A Two-Helix Minibinder for a Bacillaceae WXG100 Protein

We start with a 69-residue minibinder, two helices joined by a loop, lying along a largely helical WXG100 protein from the Bacillaceae. Every structure and binding effect here comes from computation, with nothing measured.

The target sequence: MAKDVIIDQAELDTAKSSASKLKESLDNTYSQGEALLSLVQGSKWEGKSRDSFLAYLELLLQYHADLKDAASLQKKALDNIADYQADFQNDNLVKEVKSL

The starting design: EESEGEEIARVLIKFAENELENVDAILKVNPKVKSPRNPKLKKEASENRKAVKKLIKILKEFLEEEAKR

Modelled complex:
């Protein structure tokens, strides 16, 4: 039997929970970054240093958005695996009952 | 008395250091459940890490230069 195909339900649940917490953390961090961008834009701070840090913060938020999107896709992939595993287990249960 | 720029720079450093911790946590993960998206997630985390470290360095250098005035 190919044990690598059968995923432990507890391990799958742990992976889904971790992916969900990561996505939530990255969403919260993005919101904090947007708030900080607004803080810098609305401040009385002026000069080349301010303009440079504003540009770097904007660039970092672009990188963070890509990271956030990748985490969202990871969460979705794990959710799909869980759905396939549930369907497989239900199908096997029905077959076992019928074979009794 | 610190300028508004120095106060904002300290807040940005704390934000960037928190982001670095999140990214480092992603890069340390060795999941038992393999996902086809994990290589992309780690690639994005690695690129984010480079940008975050550069921002921290520049902000700290700014604060050091301001302290010498």

The binder's first helix runs from E4 and I8, near the target's W45, through F15, against the target's T29, Q32, G33 and L36, to I26, against the target's L22 and L67. In the loop, the binder's V33 meets the target's I7, E11, L12 and A15. The second helix travels back past the target's Q74, Y63, Y56 and F53, bringing the binder's F62 to the target's W45. This design is our first incumbent, the best so far, on which each new design is built and against which it is judged.

We begin with E47L and F62W. Basically, the pair pushes predicted binding upward. The binder's W62 keeps the phenylalanine's packing on the target's W45, S49 and F53 and adds a hydrogen bond to S49, something an indole can donate and a phenyl ring cannot. The binder's L47 only grazes the target's Y63, where the glutamate packed. The tryptophan is the likelier contributor, though neither change is tested alone. Both carry forward in the new incumbent.

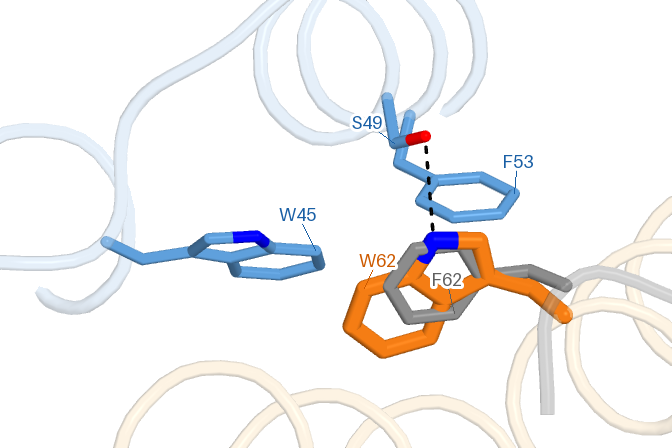
F62W beside the target's W45, S49 and F53, with the old side chain gray, the new one orange and target residues blue. Each close-up shows one of several predicted models, with close polar atoms joined by dashes; the text follows the consensus of the predictions, so the two can differ.

Next come I26K and A51K. Relative to the incumbent, they seem to strongly disfavor complex formation in the model, and no reliable pose emerges. The binder's I26 lay against the target's L22 and L67, and its A51 against the target's Y63. Both lysines bring charge to largely nonpolar surfaces, so either could be responsible.

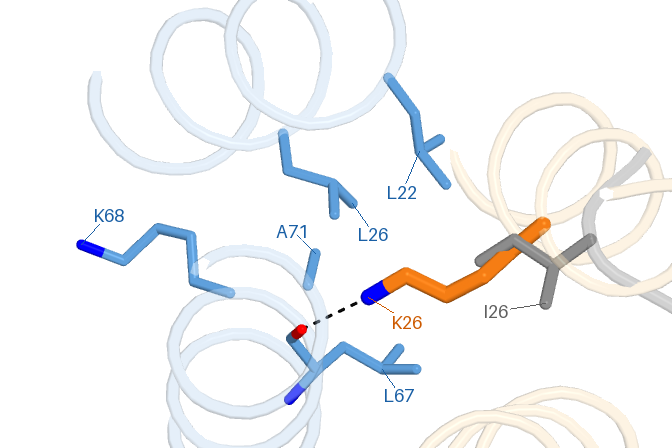
I26K with the target's L22, L26, L67 and A71.

With R37D and A51L, the predicted affinity roughly equals the incumbent's. The binder's L51 reaches the target's Y56 and L59 as well as Y63, but its D37 gives up the arginine's packing on the target's L73 and Q74. A gain and a loss may be cancelling. Neither substitution is kept.

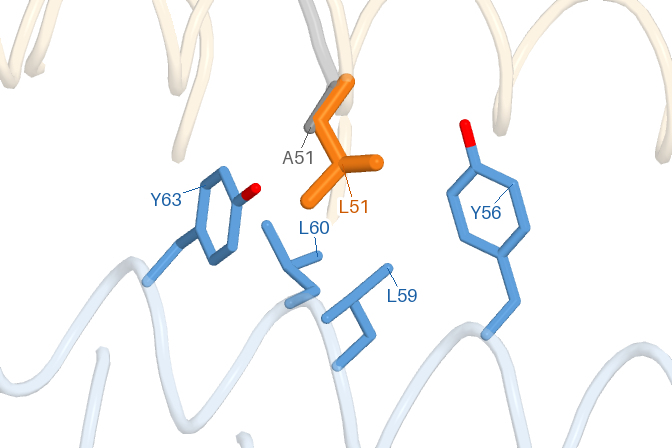
A51L with the target's Y56, L59, L60 and Y63.

The substitutions F15Q, S35F, I58Y and W62Q sharply reduce predicted affinity for the target, leaving no trustworthy pose. Glutamines replace two well-packed binder rings, F15 by the target's L36 and W62 by its W45 and F53. Losing that nonpolar surface is a plausible cause, although the larger side chains at binder positions 35 and 58 could also matter.

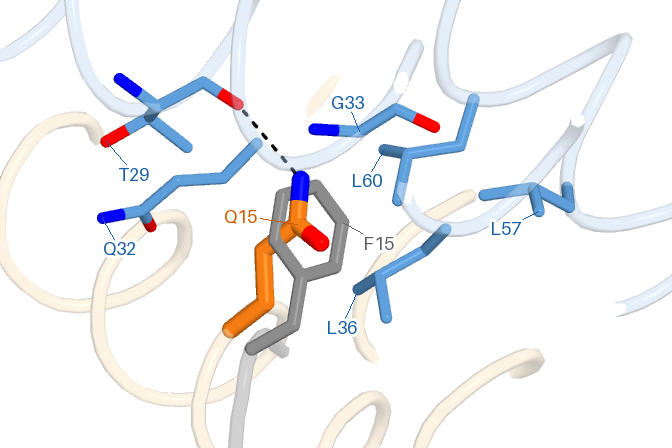
F15Q with the target's T29, Q32, G33 and L36.

Now take F15W, K40F, L47F and K54L. Basically, they push predicted binding nowhere. The binder's W15 keeps the old contacts, extends to the target's L57, L60 and L61, and hydrogen bonds to the backbone of its T29. The binder's F40, F47 and L54 rest on the target's A70, Y63 and Y56, respectively. There is apparently room for a larger ring at 15, but the added contacts bring no net benefit, and the incumbent stays.

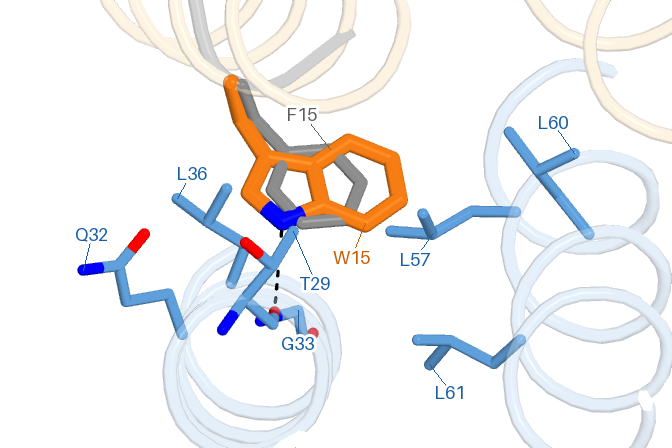
F15W with the target's T29, L36, L57, L60 and L61.

E19V and K42A, relative to the incumbent, seem to disfavor the modelled complex. The binder's V19 still touches the target's H64 but cannot make the glutamate's hydrogen bond to it. Binder position 42 has no lasting contact before or after, so that missing bond is the more natural explanation.

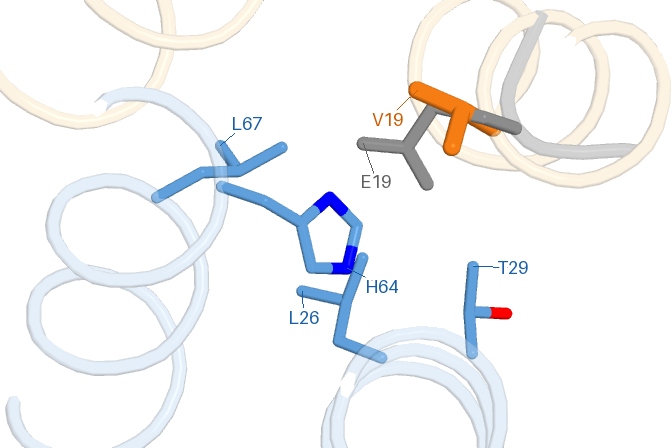
E19V with the target's T29, H64 and L67.

The affinity predicted for L12F with L59Q trails the incumbent's by a wide margin. The binder's F12 adds the target's F53 to its contact with L36, while its Q59 lets go of F53. The binder's F15 also loses the target's L36. A bulky ring may be crowding its neighbors, and a polar amide probably suits the aromatic patch poorly.

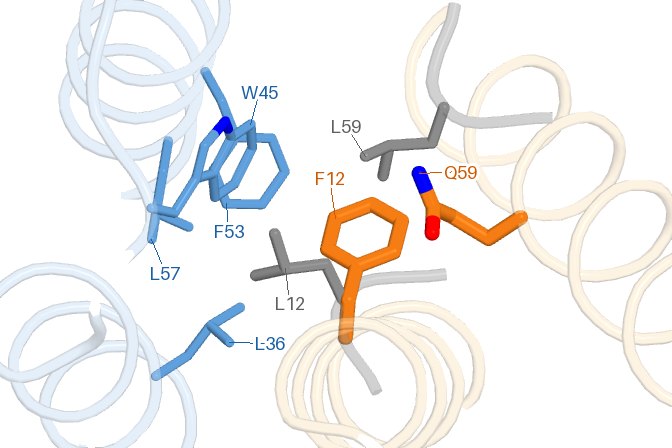
L12F and L59Q with the target's L36, W45, F53 and L57.

The K40R and I58E substitutions enhance predicted affinity for the target. The binder's R40 sits on the target's A70, as the lysine did. Its E58 only brushes the target's F53 and Y56, where isoleucine packed, while its L55 picks up F53. These contacts don't readily explain the improvement. Both substitutions pass into the new incumbent.

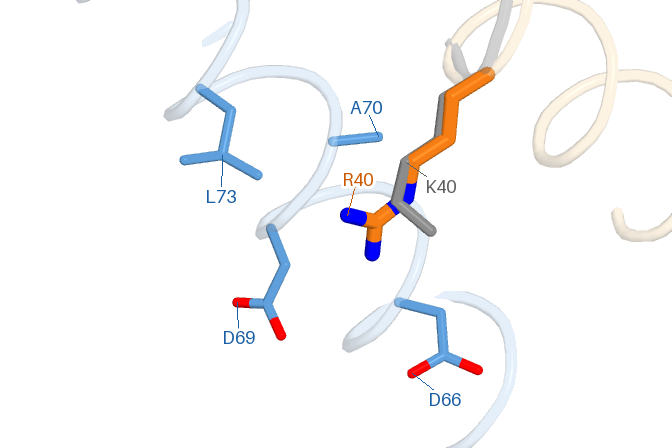
K40R with the target's D66, D69, A70 and L73.

Then we have E4V, I8V, I26V and L41I. Basically, these push predicted binding downward. The binder's V4 moves onto the target's W45, giving up S43 and K44, including a hydrogen bond to the K44 backbone. The other three keep their partners, with I41 adding the target's Q74, but the binder's loop stops packing on the target's E11. Several small losses of reach may be adding up.

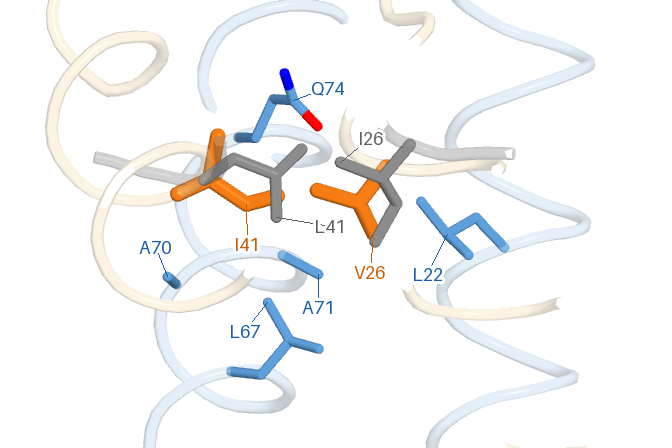
L41I and I26V with the target's L22, L67, A70, A71 and Q74.

Relative to the incumbent, E4Y, F15M, N38A and L59M seem to disfavor complex formation in the prediction. The binder's M15 retains only the target's Q32 from the ring's broad footprint, and its Y4 loses the bond to the target's K44 backbone. The binder's A38 still bonds to the target's Q74, through its backbone, and its M59 adds the target's Y56. I suspect positions 15 and 4, though neither is isolated.

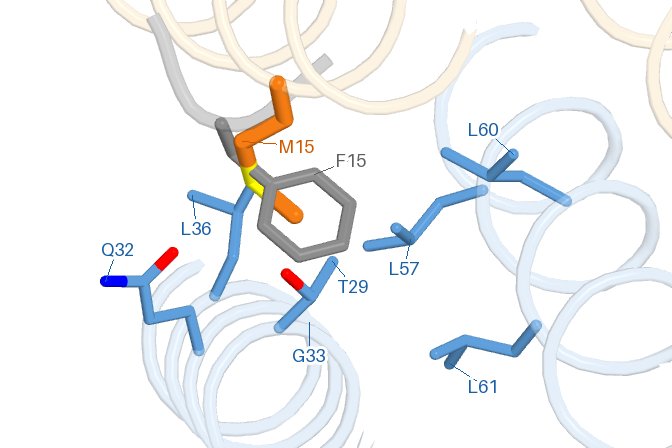
F15M with the target's T29, Q32, G33 and L36.

With A9W and K34N, the computed affinity falls far short of the incumbent's. The binder's A9 hardly met the target's W45, whereas W9 packs on the target's S52, F53 and Y56 and hydrogen bonds to S49. The binder's N34 merely skims the target's Q74. But the pose shifts, and the binder's E4 loses the target's S43 and K44. The tryptophan may win its contacts by displacing the helix.

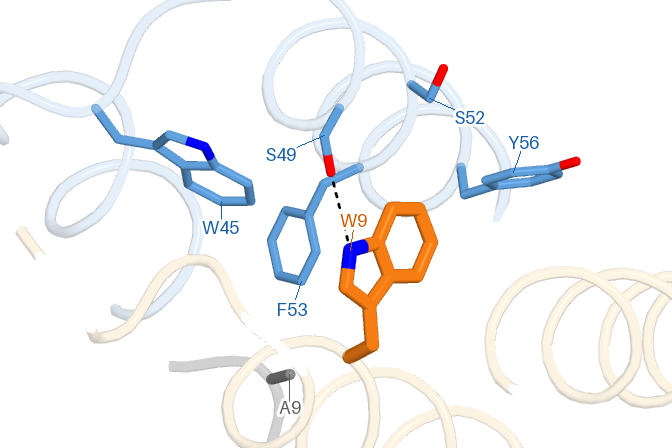
A9W with the target's W45, S49, S52, F53 and Y56.

The E4R, V33T, S35A and L41Y substitutions reduce expected affinity for the target. The binder's R4 loses the bond to the target's K44 backbone, and its more polar T33 scarcely meets the patch around the target's A15 that valine covered. The binder's A35 makes only glancing contacts. Its Y41 adds the target's L67 and Q74, apparently without making up the difference.

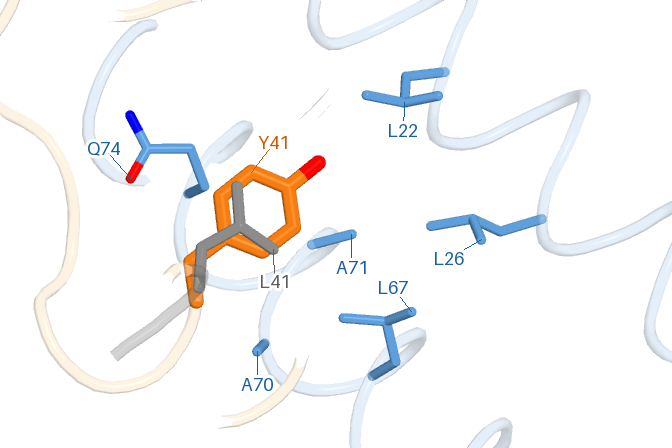
L41Y with the target's L67, A70, A71 and Q74.

Consider V33R and E58L. Basically, they leave predicted binding where it was. The binder's R33 abandons the target's I7, E11, L12 and A15, while its L58 packs on the target's F53. Either these changes offset each other, or the loop contact matters less than it appears to. We keep the incumbent.

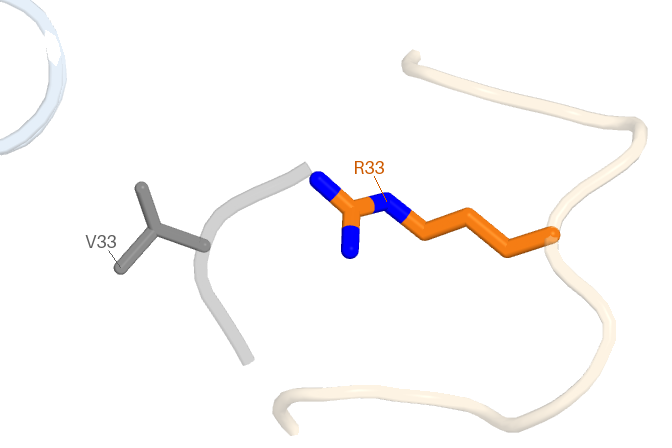
V33R, with the old binder overlaid on the new pose and no target residue near enough to draw.

Relative to the incumbent, L12V and F15L seem to heavily disfavor the predicted complex. The binder's V12 trades the target's L57 for F53, and its L15 holds only the target's Q32. Farther along, the binder's N22 loses its hydrogen bond to the target's T29. As with methionine, an aliphatic side chain at 15 seems unable to stand in for the ring, though shrinking position 12 may contribute.

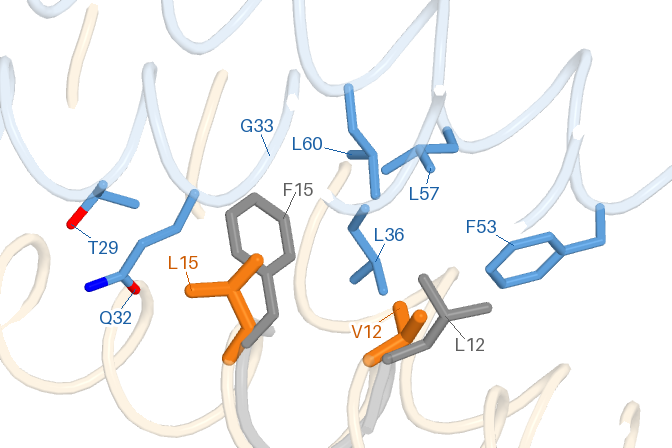
F15L and L12V with the target's Q32, L36, F53 and L57.

The modelled affinity with E4P and G5P lies far below the incumbent's. Both binder prolines rest on the target's W45, and the binder's first two residues find new hydrogen bonds. However, the bond to the target's K44 backbone goes, as do the binder's I8 contact with W45 and its W62 bond to S49. Consecutive prolines probably reshape the start of the helix.

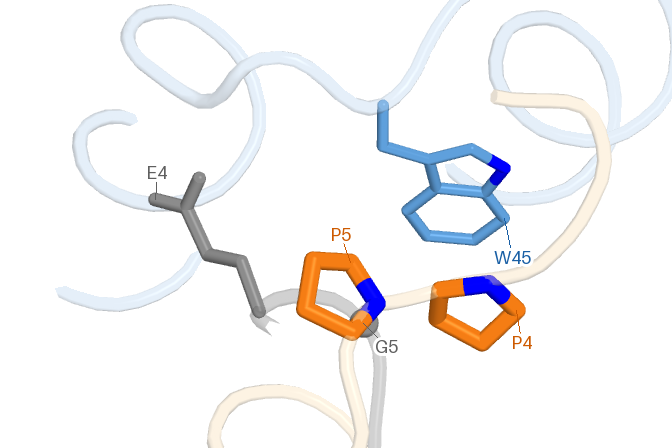
E4P and G5P with the target's W45, the old binder overlaid on the new pose.

The S35N, N48G, E58D and L59I substitutions reduce predicted affinity for the target. The binder's N35 and D58 touch lightly, like their predecessors, and its I59 keeps the target's F53. Its G48 loses faint contacts around the target's Y63, which the binder's A51 also releases. Glycine may destabilize the helix, but the contacts offer no clear culprit.

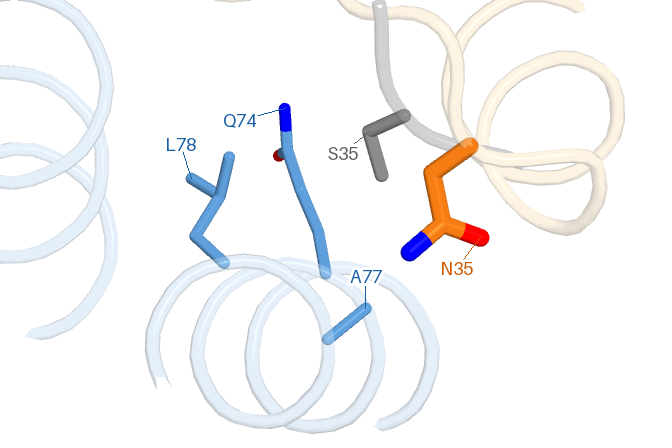
S35N with the target's Q74, A77 and L78.

Now we try G5L, F15H, E19K and E58A. Basically, they push predicted binding steeply downward, and the model finds no convincing pose. At binder position 15, histidine offers a smaller, more polar ring to the target's L36 and L57. At 19, lysine reverses the charge facing the target's H64. Either could hurt, and the other two substitutions cannot be excluded.

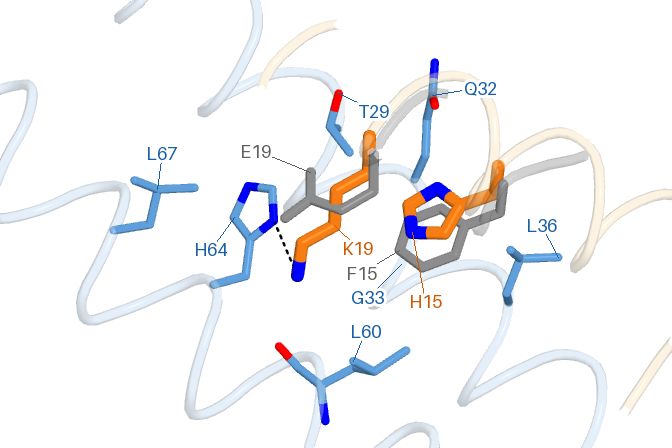
F15H and E19K with the target's T29, L36, L60 and H64.

Relative to the incumbent, L12I, N22E, E44R and A51L seem to favor complex formation in the model. The binder's E44 sat near the target's D66, negative against negative, and R44 turns that into a salt bridge. The binder's L51 spreads from the target's Y63 onto Y56, L59 and L60. Its E22 keeps hydrogen bonds to the target's S25 and T29 and adds packing on T29, while its I12 keeps the target's L36 but loses L57. Better charge pairing and fuller packing are plausible reasons, though the credit belongs to the set. All four enter the new incumbent.

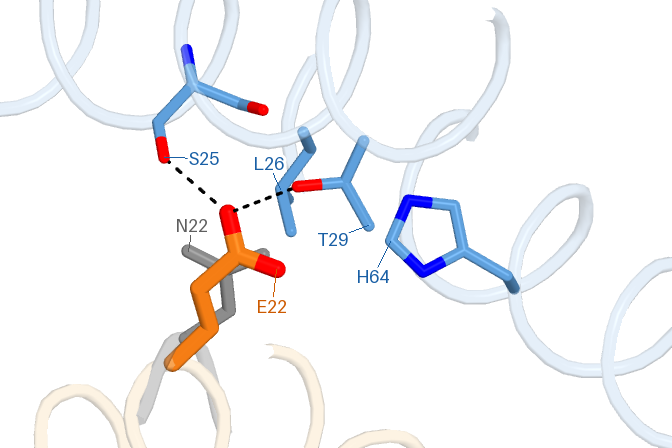
N22E with the target's S25, L26, T29 and H64.

With E19P and E58P, the predicted affinity trails the incumbent's badly, and no dependable pose remains. The binder's E19 had engaged the target's L60 and H64, and its E58 the target's Y56. Proline lacks the backbone hydrogen that a helix relies on, so placing one inside each helix probably distorts the scaffold.

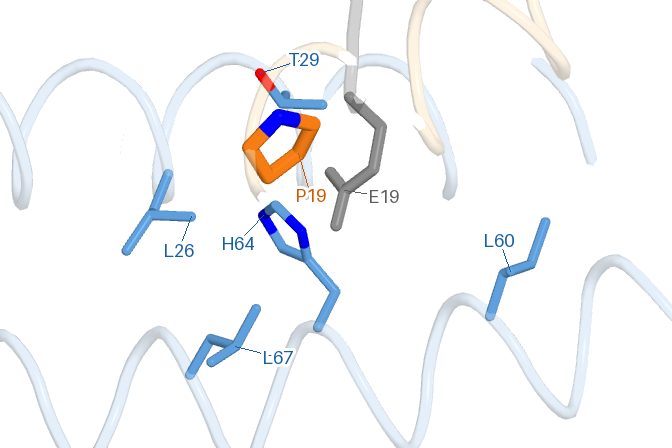
E19P with the target's T29, L60, H64 and L67.

The best design overall therefore carries L12I, N22E, K40R, E44R, E47L, A51L, I58E and F62W. It is predicted to bind far better than the start, with a confidently modelled interface.

Its sequence: EESEGEEIARVIIKFAENELEEVDAILKVNPKVKSPRNPRLKKRASLNRKLVKKLIKELKEWLEEEAKR

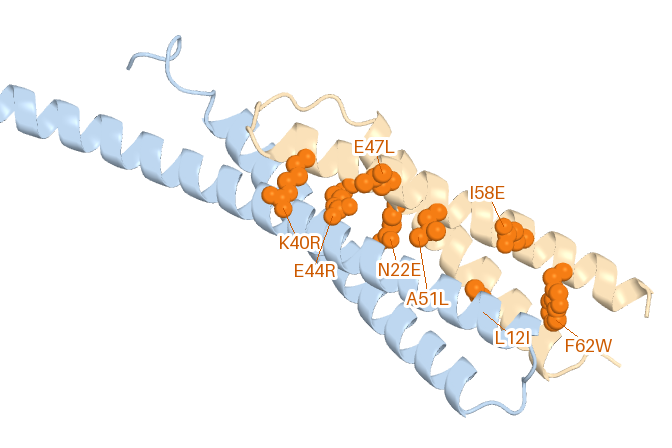
The final complex, with the target pale blue, the binder pale orange and side chains that differ from the start as orange spheres.

So what does this target want? Bearing in mind that the substitutions always came in groups, the predictions favor a large aromatic at binder position 15, against the target's T29 to L36, and tryptophan at 62, by the target's W45, S49 and F53. Between and around these, they favor medium-sized aliphatic residues at binder positions 12, 26, 51 and 59, facing the target's L36, L22, Y63 and F53, respectively.

The favored polar partners are binder glutamates at 4, 19 and 22, for the target's K44 backbone, H64, and S25 and T29, with arginine at 44 opposite the target's D66. Binder positions 33 and 58 look more forgiving. The predictions argue against prolines in the helices, lysines on the nonpolar face, smaller or polar replacements at 15, and a bulky ring at 9. Extra contacts appear to be worth little when they displace the ones already holding the helices in place.